# Helical minibinder recognition of a putative pyridoxamine 5'-phosphate oxidase domain

The target is a Gammaproteobacteria protein annotated as containing a putative pyridoxamine 5'-phosphate oxidase domain. Its binding site spans strands carrying Val39, Phe40 and Ile52, a loop running through Phe54 to Ser57, and helices bearing Ile114, Leu117, Asp125, Ile129 and Phe133.

Target sequence: MSSHDPVNDLLQRIELFLNKHHTISIATMAKQELWSASVFYVSDKELNIYFISFDQSKHIQGISQNRRVSATINQDVSDWMQIKGLQLQGSVNKLPEHKREAVLNVYRQKFSSIHRLLELPETEDEKKIAEQFRSISVFRFKLDWIRLLDNSLGFGSKEEIELKNQTWLIKE

The starting binder has 71 residues and meets this site with its second and third helices.

Starting sequence: SVREELDQILDEFEEELQAAADSSPSELARLFLRYTSRLDGFDPKYKEEVDEVKADLFQAFLTVLERRESS

Structure prediction before any mutation:
């Protein structure tokens, strides 16, 4: 039996987890102030994470001063044997205008209620909200360290991987 | 203080939003706009603080809209 690539297997399991979940909790640290915020996200096959926010939000103000963030994406369970989640580190940057639409298309497909409100408003109130959204920014969280915790593989089972020179390597 | 007033407005919005979570999207939109109108009444010198609270109101609003998607 030929062996599989353990790096590629882990990356595929991380990608699967990202595709199944919707909310990322981001922790920022700027000028000795800790902050955290939860936002909806989409991801790509390179494990980049994208989210929308207004530039004025407190987590974006923190990111503008210090682009390094940590984050978690957790399965919401009450059974400790079902605990599964990601711990993430990396840097957040605002996407330039010409890259926004491709990400927003993925966002609209994943979050159809938000798409309906922003692109197909029916009432005058909804139209006012959609107009406020025209200035919303898209941000990319580029990961360089990931830990997968999965208690279904054994209590405390965790696997770490880090990005070095554009190559993911399992960290011991 | 202005910070206390803004915190109170956000708390009030979150409570009303949870109570109205099953309402139509247009009712949720009306609720959101009512609160952003209160925030627009603040002195422009507080624009940064007001904008921060508006962003928080917006994130709470999106969360309720997304929950309706899964029902």
């Amino acid at each position: 039996m030929s062996s599989h690539d353990p790096v590629n297997d882990l990356l595929q399991r991380i990608e699967l987890f990202l595709n199944k979940h919707h909310t990322i909790s981001i922790a920022t640290m700027a000028k000795q102030e800790l902050w955290s915020a939860s936002v909806f996200y989409v991801s790509d096959k390179e494990l980049n994470i994208y989210f929308i926010s207004f530039d004025q939000s407190k987590h974006i103000q923190g990111i503008s001063q210090n682009r390094r963030v940590s984050a978690t994406i957790n399965q919401d369970v009450s059974d400790w044997m079902q605990i599964k989640g990601l711990q993430l580190q990396g840097s957040v940057n605002k996407l330039p205008e010409h890259k926004r639409e491709a990400v927003l298309n993925v966002y609209r497909q994943k979050f159809s209620s938000i798409h309906r409100l922003l692109e197909l408003p029916e009432t005058e109130d909804e139209k006012k909200i959609a107009e406020q959204f025209r200035s919303i920014s898209v941000f990319r969280f580029k990961l360089d360290w990931i830990r997968l915790l999965d208690n279904s593989l054994g209590f405390g089972s965790k696997e770490e991987i880090e990005l070095k020179n554009q190559t993911w390597l399992i960290k011991e | 203080s202005v910070r206390e007033e803004l915190d109170q407005i956000l708390d009030e919005f979150e409570e009303e939003l949870q109570a109205a979570a099953d309402s139509s999207p247009s009712e949720l939109a009306r609720l959101f706009l009512r609160y952003t109108s209160r925030l627009d009444g603040f002195d422009p010198k507080y624009k940064e603080e007001v904008d921060e609270v508006k962003a928080d109101l917006f994130q709470a609003f999106l969360t309720v809209l997304e929950r309706r998607e899964s029902s």

All structures and binding effects here are computed rather than measured, and may be mistaken. Each design modifies the incumbent, the best design up to that point, which is initially the starting binder.

## The edges of the site

The first design has glutamine in place of Leu33, in helix 2, and valine in place of Leu65, in helix 3. Leu33 rests against the target's Asp125, Lys128 and Ile129, while Leu65 only grazes its Leu117. Should these changes be made, recognition of the target is predicted to continue essentially unaltered, so the incumbent stays. Gln33 keeps Asp125 and Lys128 but loses Ile129, Val65 meets the target's Ser113, and the binder's Arg30 gives up its salt bridge to Asp125. A polar side chain may be acceptable at 33 because it lies among charged neighbours.

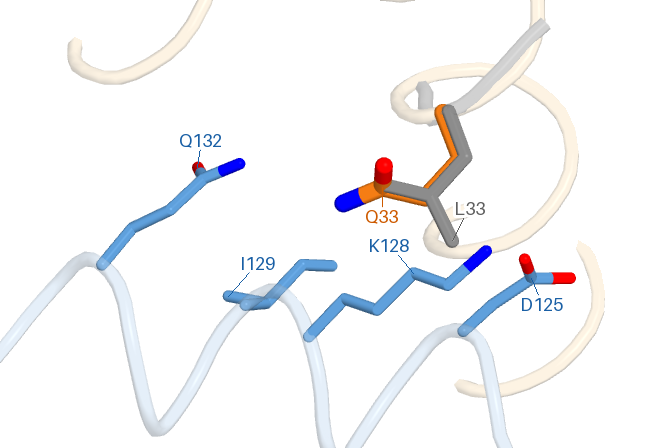
Glutamine in place of Leu33 near Asp125, Lys128 and Ile129, with the old side chain gray, the new one orange and target residues blue. These views use one predicted model apiece and draw its polar contacts as dashes; some don't hold up in repeat predictions, and the text doesn't count them.

The next design has arginine in place of Glu52, a helix 3 residue lying against the target's Lys58. Versus the incumbent, this variant is probably an equally good binder, and it is not retained. Arg52 merely brushes the target's Gln56 and Gln61. Since even a charge reversal is tolerated, attraction to Lys58 seems to contribute little.

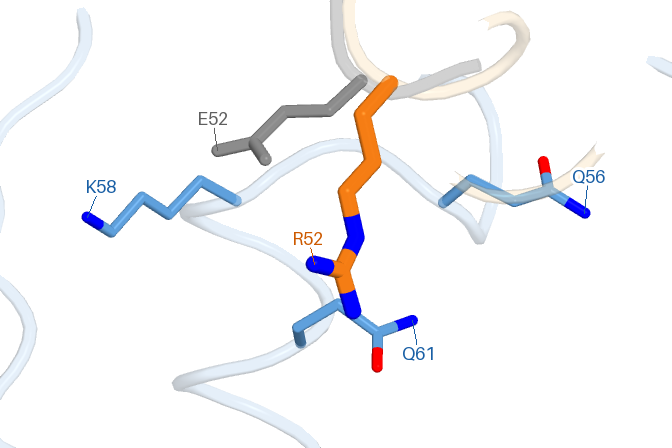
Arginine in place of Glu52, with the target's Gln56, Lys58 and Gln61.

In helix 2, histidine is tried in place of Arg30, the salt-bridge partner of the target's Asp125. As long as histidine is included, the binder is expected to track the incumbent closely, and the arginine remains. His30 hydrogen-bonds to the same aspartate, which suggests that a full positive charge is unnecessary here.

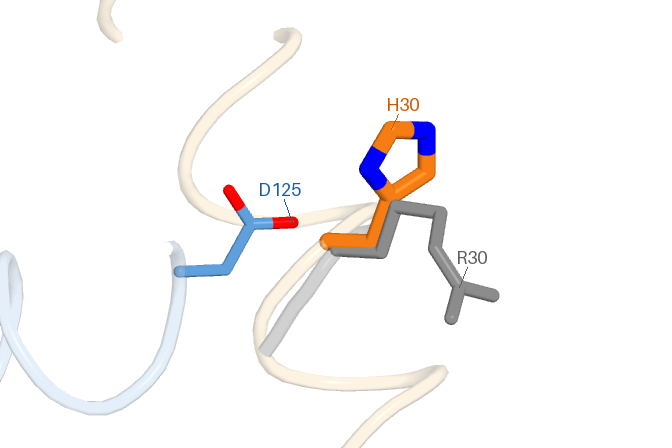
Histidine in place of Arg30, beside the target's Asp125.

## Along the face of helix 3

One design combines asparagine in place of Leu62 with aspartate in place of Glu66. Leu62 contacts the target's Ile114, and Glu66 lies against its Phe40 and Phe111. If the binder is given this pair, it will likely bind the target worse, and the pair is dropped. No reliable binding arrangement emerges, so new contacts cannot be assigned. Short polar groups are costly to strip of water and would plausibly suit this hydrophobic surface poorly, although either change could be responsible.

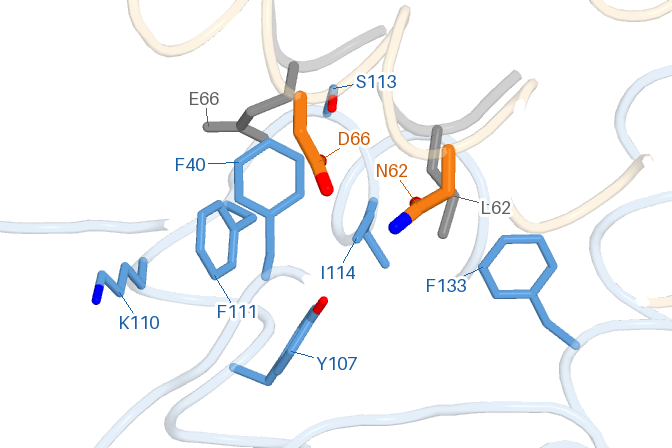
Asparagine in place of Leu62 and aspartate in place of Glu66, with target residues including Phe40, Phe111 and Ile114.

Another has proline in place of Ala55, which touches the target's Ser57. Should this change be made, predicted recognition stays about level, leaving the incumbent in place. Pro55 preserves the Ser57 contact, and the binder's Leu65 and Glu66 reach the target's Ser113. Proline usually strains a helix, and the contacts do not explain its tolerance here.

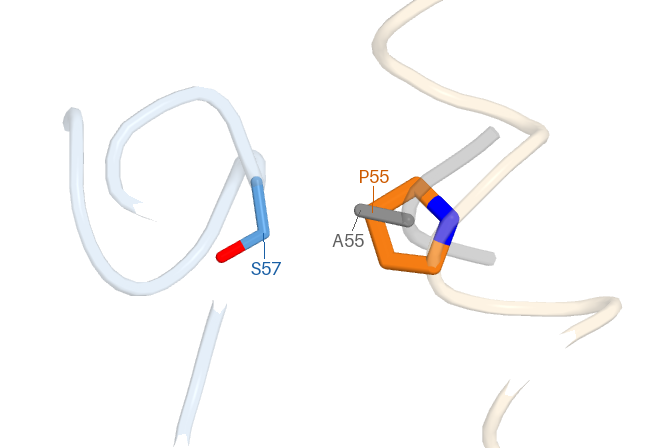
Proline in place of Ala55, next to the target's Ser57.

Glutamine is then tried in place of Glu52, the neighbour of the target's Lys58. Versus the incumbent, the glutamine variant is probably just as good a binder, and it is set aside. Gln52 still lies against Lys58. With acidic, neutral and basic residues faring alike, charge appears unimportant at this position.

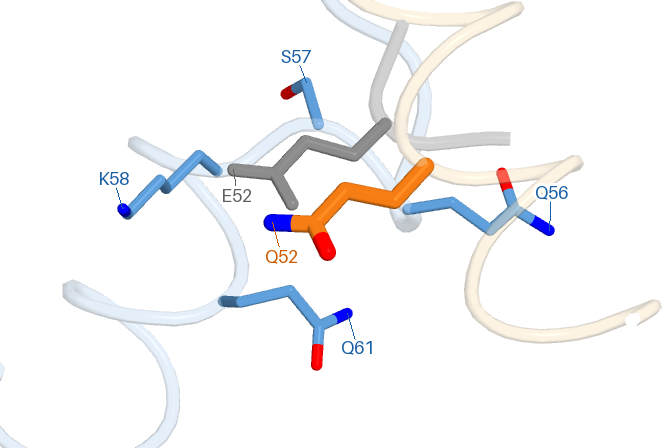
Glutamine in place of Glu52, with the target's Gln56, Ser57, Lys58 and Gln61.

A design spanning both helices has asparagine in place of Arg30 and arginine in place of Phe61. Arg30 pairs with the target's Asp125, while Phe61 sits on its Leu117 and Ile129. As long as both changes are included, the binder is predicted to underperform the incumbent, so neither is kept. The model finds no dependable placement for it. Putting a charge against aliphatic side chains makes Arg61 the likelier cause, particularly as position 30 accepts histidine, but the effects are not separated.

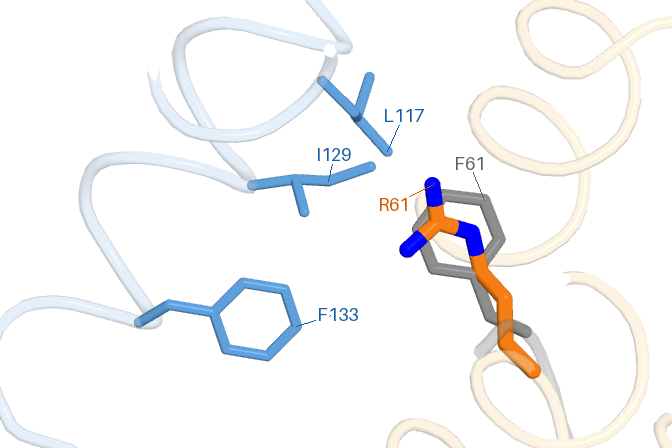
Arginine in place of Phe61, with the target's Leu117, Ile129 and Phe133.

The following design has alanine in place of Glu66, which contacts the target's Phe40 and Phe111. If the binder is given this change, it will likely bind the target better, and the variant becomes the incumbent. Ala66 still meets both rings, presumably without the cost of holding a carboxylate against them. The interface also adjusts elsewhere. The binder's Ser26 hydrogen-bonds through its backbone to the target's Glu126, its Phe58 exchanges Phe133 for Ile52, and its Arg30 salt bridge and Ala55 contact disappear.

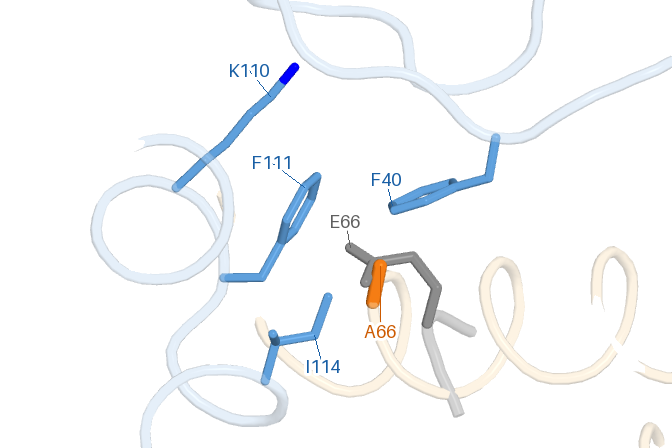
Alanine in place of Glu66, with the target's Phe40, Lys110, Phe111 and Ile114.

## The target's strands and adjoining loops

With Ala66 carried forward, aspartate is introduced in place of Gln59 and proline in place of Glu69. Gln59 lies on the target's Val39 and hydrogen-bonds to the backbone of its Phe40 and Ile52. Glu69 contacts the target's Phe111 and hydrogen-bonds to its Ser112. Should these changes be made, recognition is expected to deteriorate, and the incumbent stands. Asp59 only skims the target's Ser53, Ser57 and His59, and Pro69 hardly reaches Ser113. Aspartate is shorter than glutamine and lacks its donor amide, while proline has no polar side chain, so lost hydrogen bonding at either position could explain the decline.

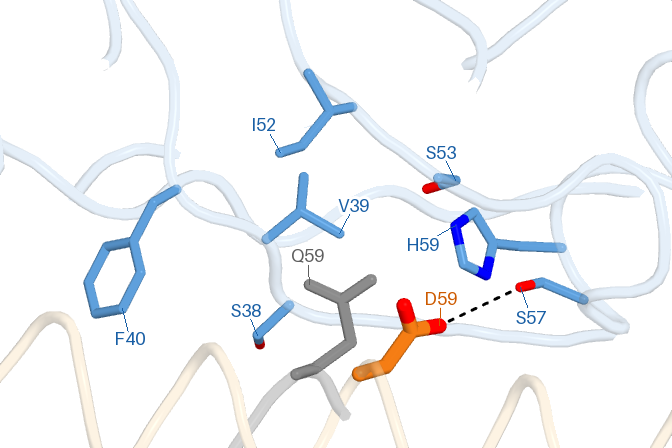
Aspartate in place of Gln59, with target residues including Val39, Phe40, Ile52 and Ser53.

Near the end of helix 3, proline is tried in place of Arg67, which has only glancing contact with the target's His22. Versus the incumbent, this variant is probably an equally good binder, and it is not adopted. Pro67 remains marginal, close to the target's His22 and Phe111. The arginine seems dispensable, and a helix may accommodate proline more readily near its terminus.

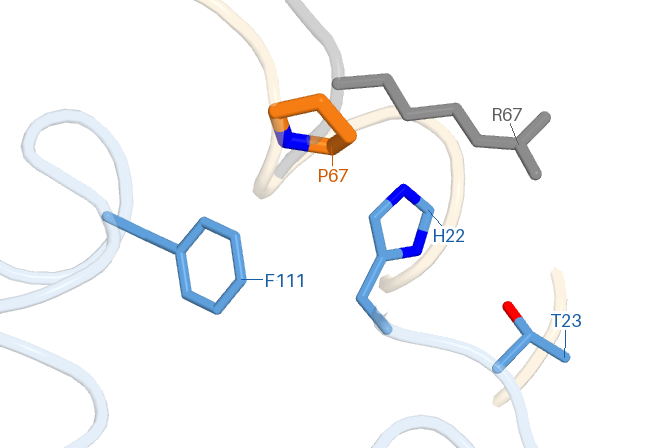
Proline in place of Arg67, with the target's His22, Thr23 and Phe111.

Aspartate in place of Gln59 is next paired with methionine in place of Arg68. Gln59 bonds to the target's strand backbone, whereas Arg68 scarcely reaches its Ser113. As long as this pair is included, the binder is expected to fall behind the incumbent, which is retained. No trustworthy complex is obtained. Asp59 is common to this design and the earlier Pro69 design, which casts suspicion on it, though it is never tested alone.

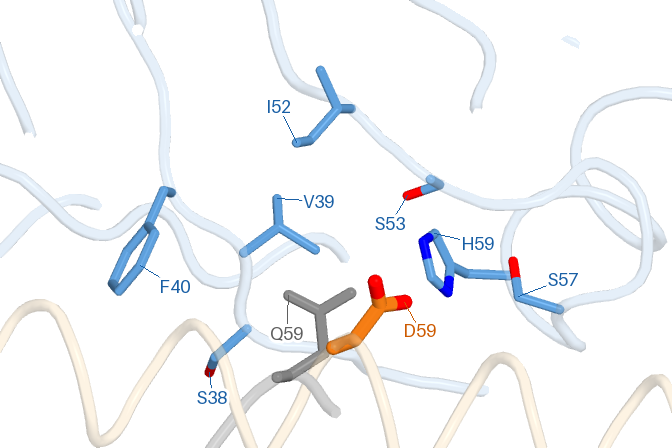
Aspartate in place of Gln59, shown with the target's Ser38, Val39, Phe40 and Ile52 among others.

## Around the target's Phe54 and His22

A further design has leucine in place of Phe58 and alanine in place of Arg67. Phe58 fits against the target's Ile52, Phe54 and Ile136, while Arg67 is at the fringe by His22. If the binder is given both changes, it will likely bind the target far better, and this design becomes the incumbent. Leu58 keeps Ile52 and Phe54, and Ala67 makes no lasting contact. The binder's Ser26, Lys47 and Asp51 gain contacts with the target's Thr123, Gln56 and Phe54, respectively, while its Gln59 and Leu62 lose Ile52. A smaller hydrophobic residue may let the helix seat better, and alanine favors helix formation, but neither change can be credited alone.

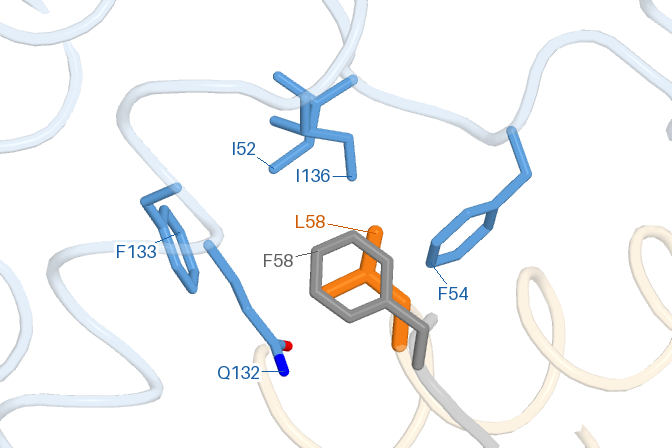
Leucine in place of Phe58, with target residues including Ile52, Phe54, Phe133 and Ile136.

On this background, aspartate is tried in place of Glu48 and asparagine in place of Thr63. Glu48 lightly touches the target around Gln56 to Gln61, and Thr63 rests on its His22. Should these changes be made, recognition is predicted to deteriorate sharply, and both are discarded. Asp48 has no persistent contact, and the binder's Lys47 and Asp51 lose their hold on the target's Gln56 and Phe54. Asn63 hydrogen-bonds to the target's His22 and Thr23, evidently without compensating. Loosening at the Phe54 loop may explain the decline, as may the poor helix propensity of the new residues.

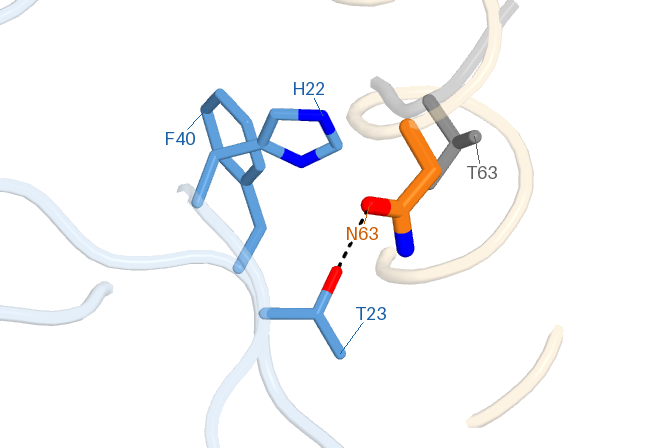
Asparagine in place of Thr63, with the target's His22, Thr23 and Phe40.

Another design has asparagine in place of Leu58, which nestles against the target's Ile52 and Phe54. Versus the incumbent, this variant is probably a much weaker binder, so leucine stays. The binder shifts on the target, with Asn58 meeting Phe54 and Phe133 but leaving Ile52, and helix 2 losing contacts with Thr123 and Asp125. Asparagine is close to leucine in size, so its polarity is the likely problem in this nonpolar setting.

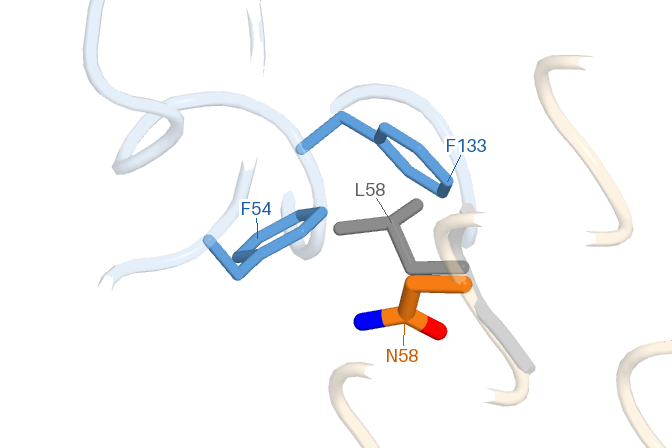
Asparagine in place of Leu58, with the target's Phe54 and Phe133 and the old binder overlaid on the new pose.

## The flank of helix 2

Lysine is tried in place of Arg34, which has no stable contact with the target. As long as lysine is included, the binder is predicted to outbind the incumbent, and the change is kept. Lys34 likewise stays clear of the target. The binder's Leu58 gains contact with the target's Phe133, and its Ser26 loses a hydrogen bond to Thr123. Any benefit appears indirect, and the contacts offer no clear cause.

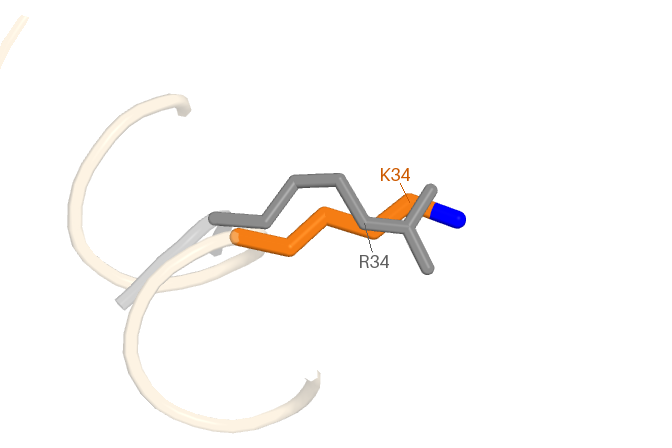
Lysine in place of Arg34, with no target residue near enough to be drawn.

## What the target asks of a binder

The best design overall carries Lys34, Leu58, Ala66 and Ala67. It is predicted to bind far better than the starting binder, with a confidently modelled interface.

Final sequence: SVREELDQILDEFEEELQAAADSSPSELARLFLKYTSRLDGFDPKYKEEVDEVKADLLQAFLTVLAARESS

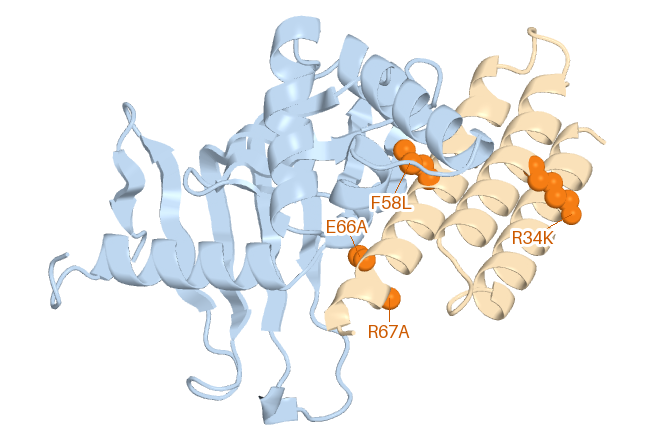
The final complex, with the target pale blue, the binder pale orange and side chains that differ from the start as orange spheres.

The predictions favor a nonpolar stripe along helix 3. Leu58 covers the target's Ile52, Phe54 and Phe133, Phe61 covers Leu117 and Ile129, Leu62 meets Phe40, Ile114 and Phe133, and a small alanine at 66 faces Phe40 and Phe111. In helix 2, Phe32 and Leu33 add packing on the target's Ile129.

Polar contacts flank this stripe. The binder's Asp51 engages the Phe54 loop, Gln59 bonds to the target's Thr23 beside the strands, and Glu69 bonds to Ser112 and Ser113. These appear worth preserving, although the evidence is indirect. Binder positions 30, 52 and 67 seem permissive, and lysine is favored over arginine at 34.

The predictions argue most directly against a polar residue such as asparagine at 58. From paired changes, they also discourage polar or charged residues at 61 and 62, aspartate at 59, and the combination of Asp48 with Asn63.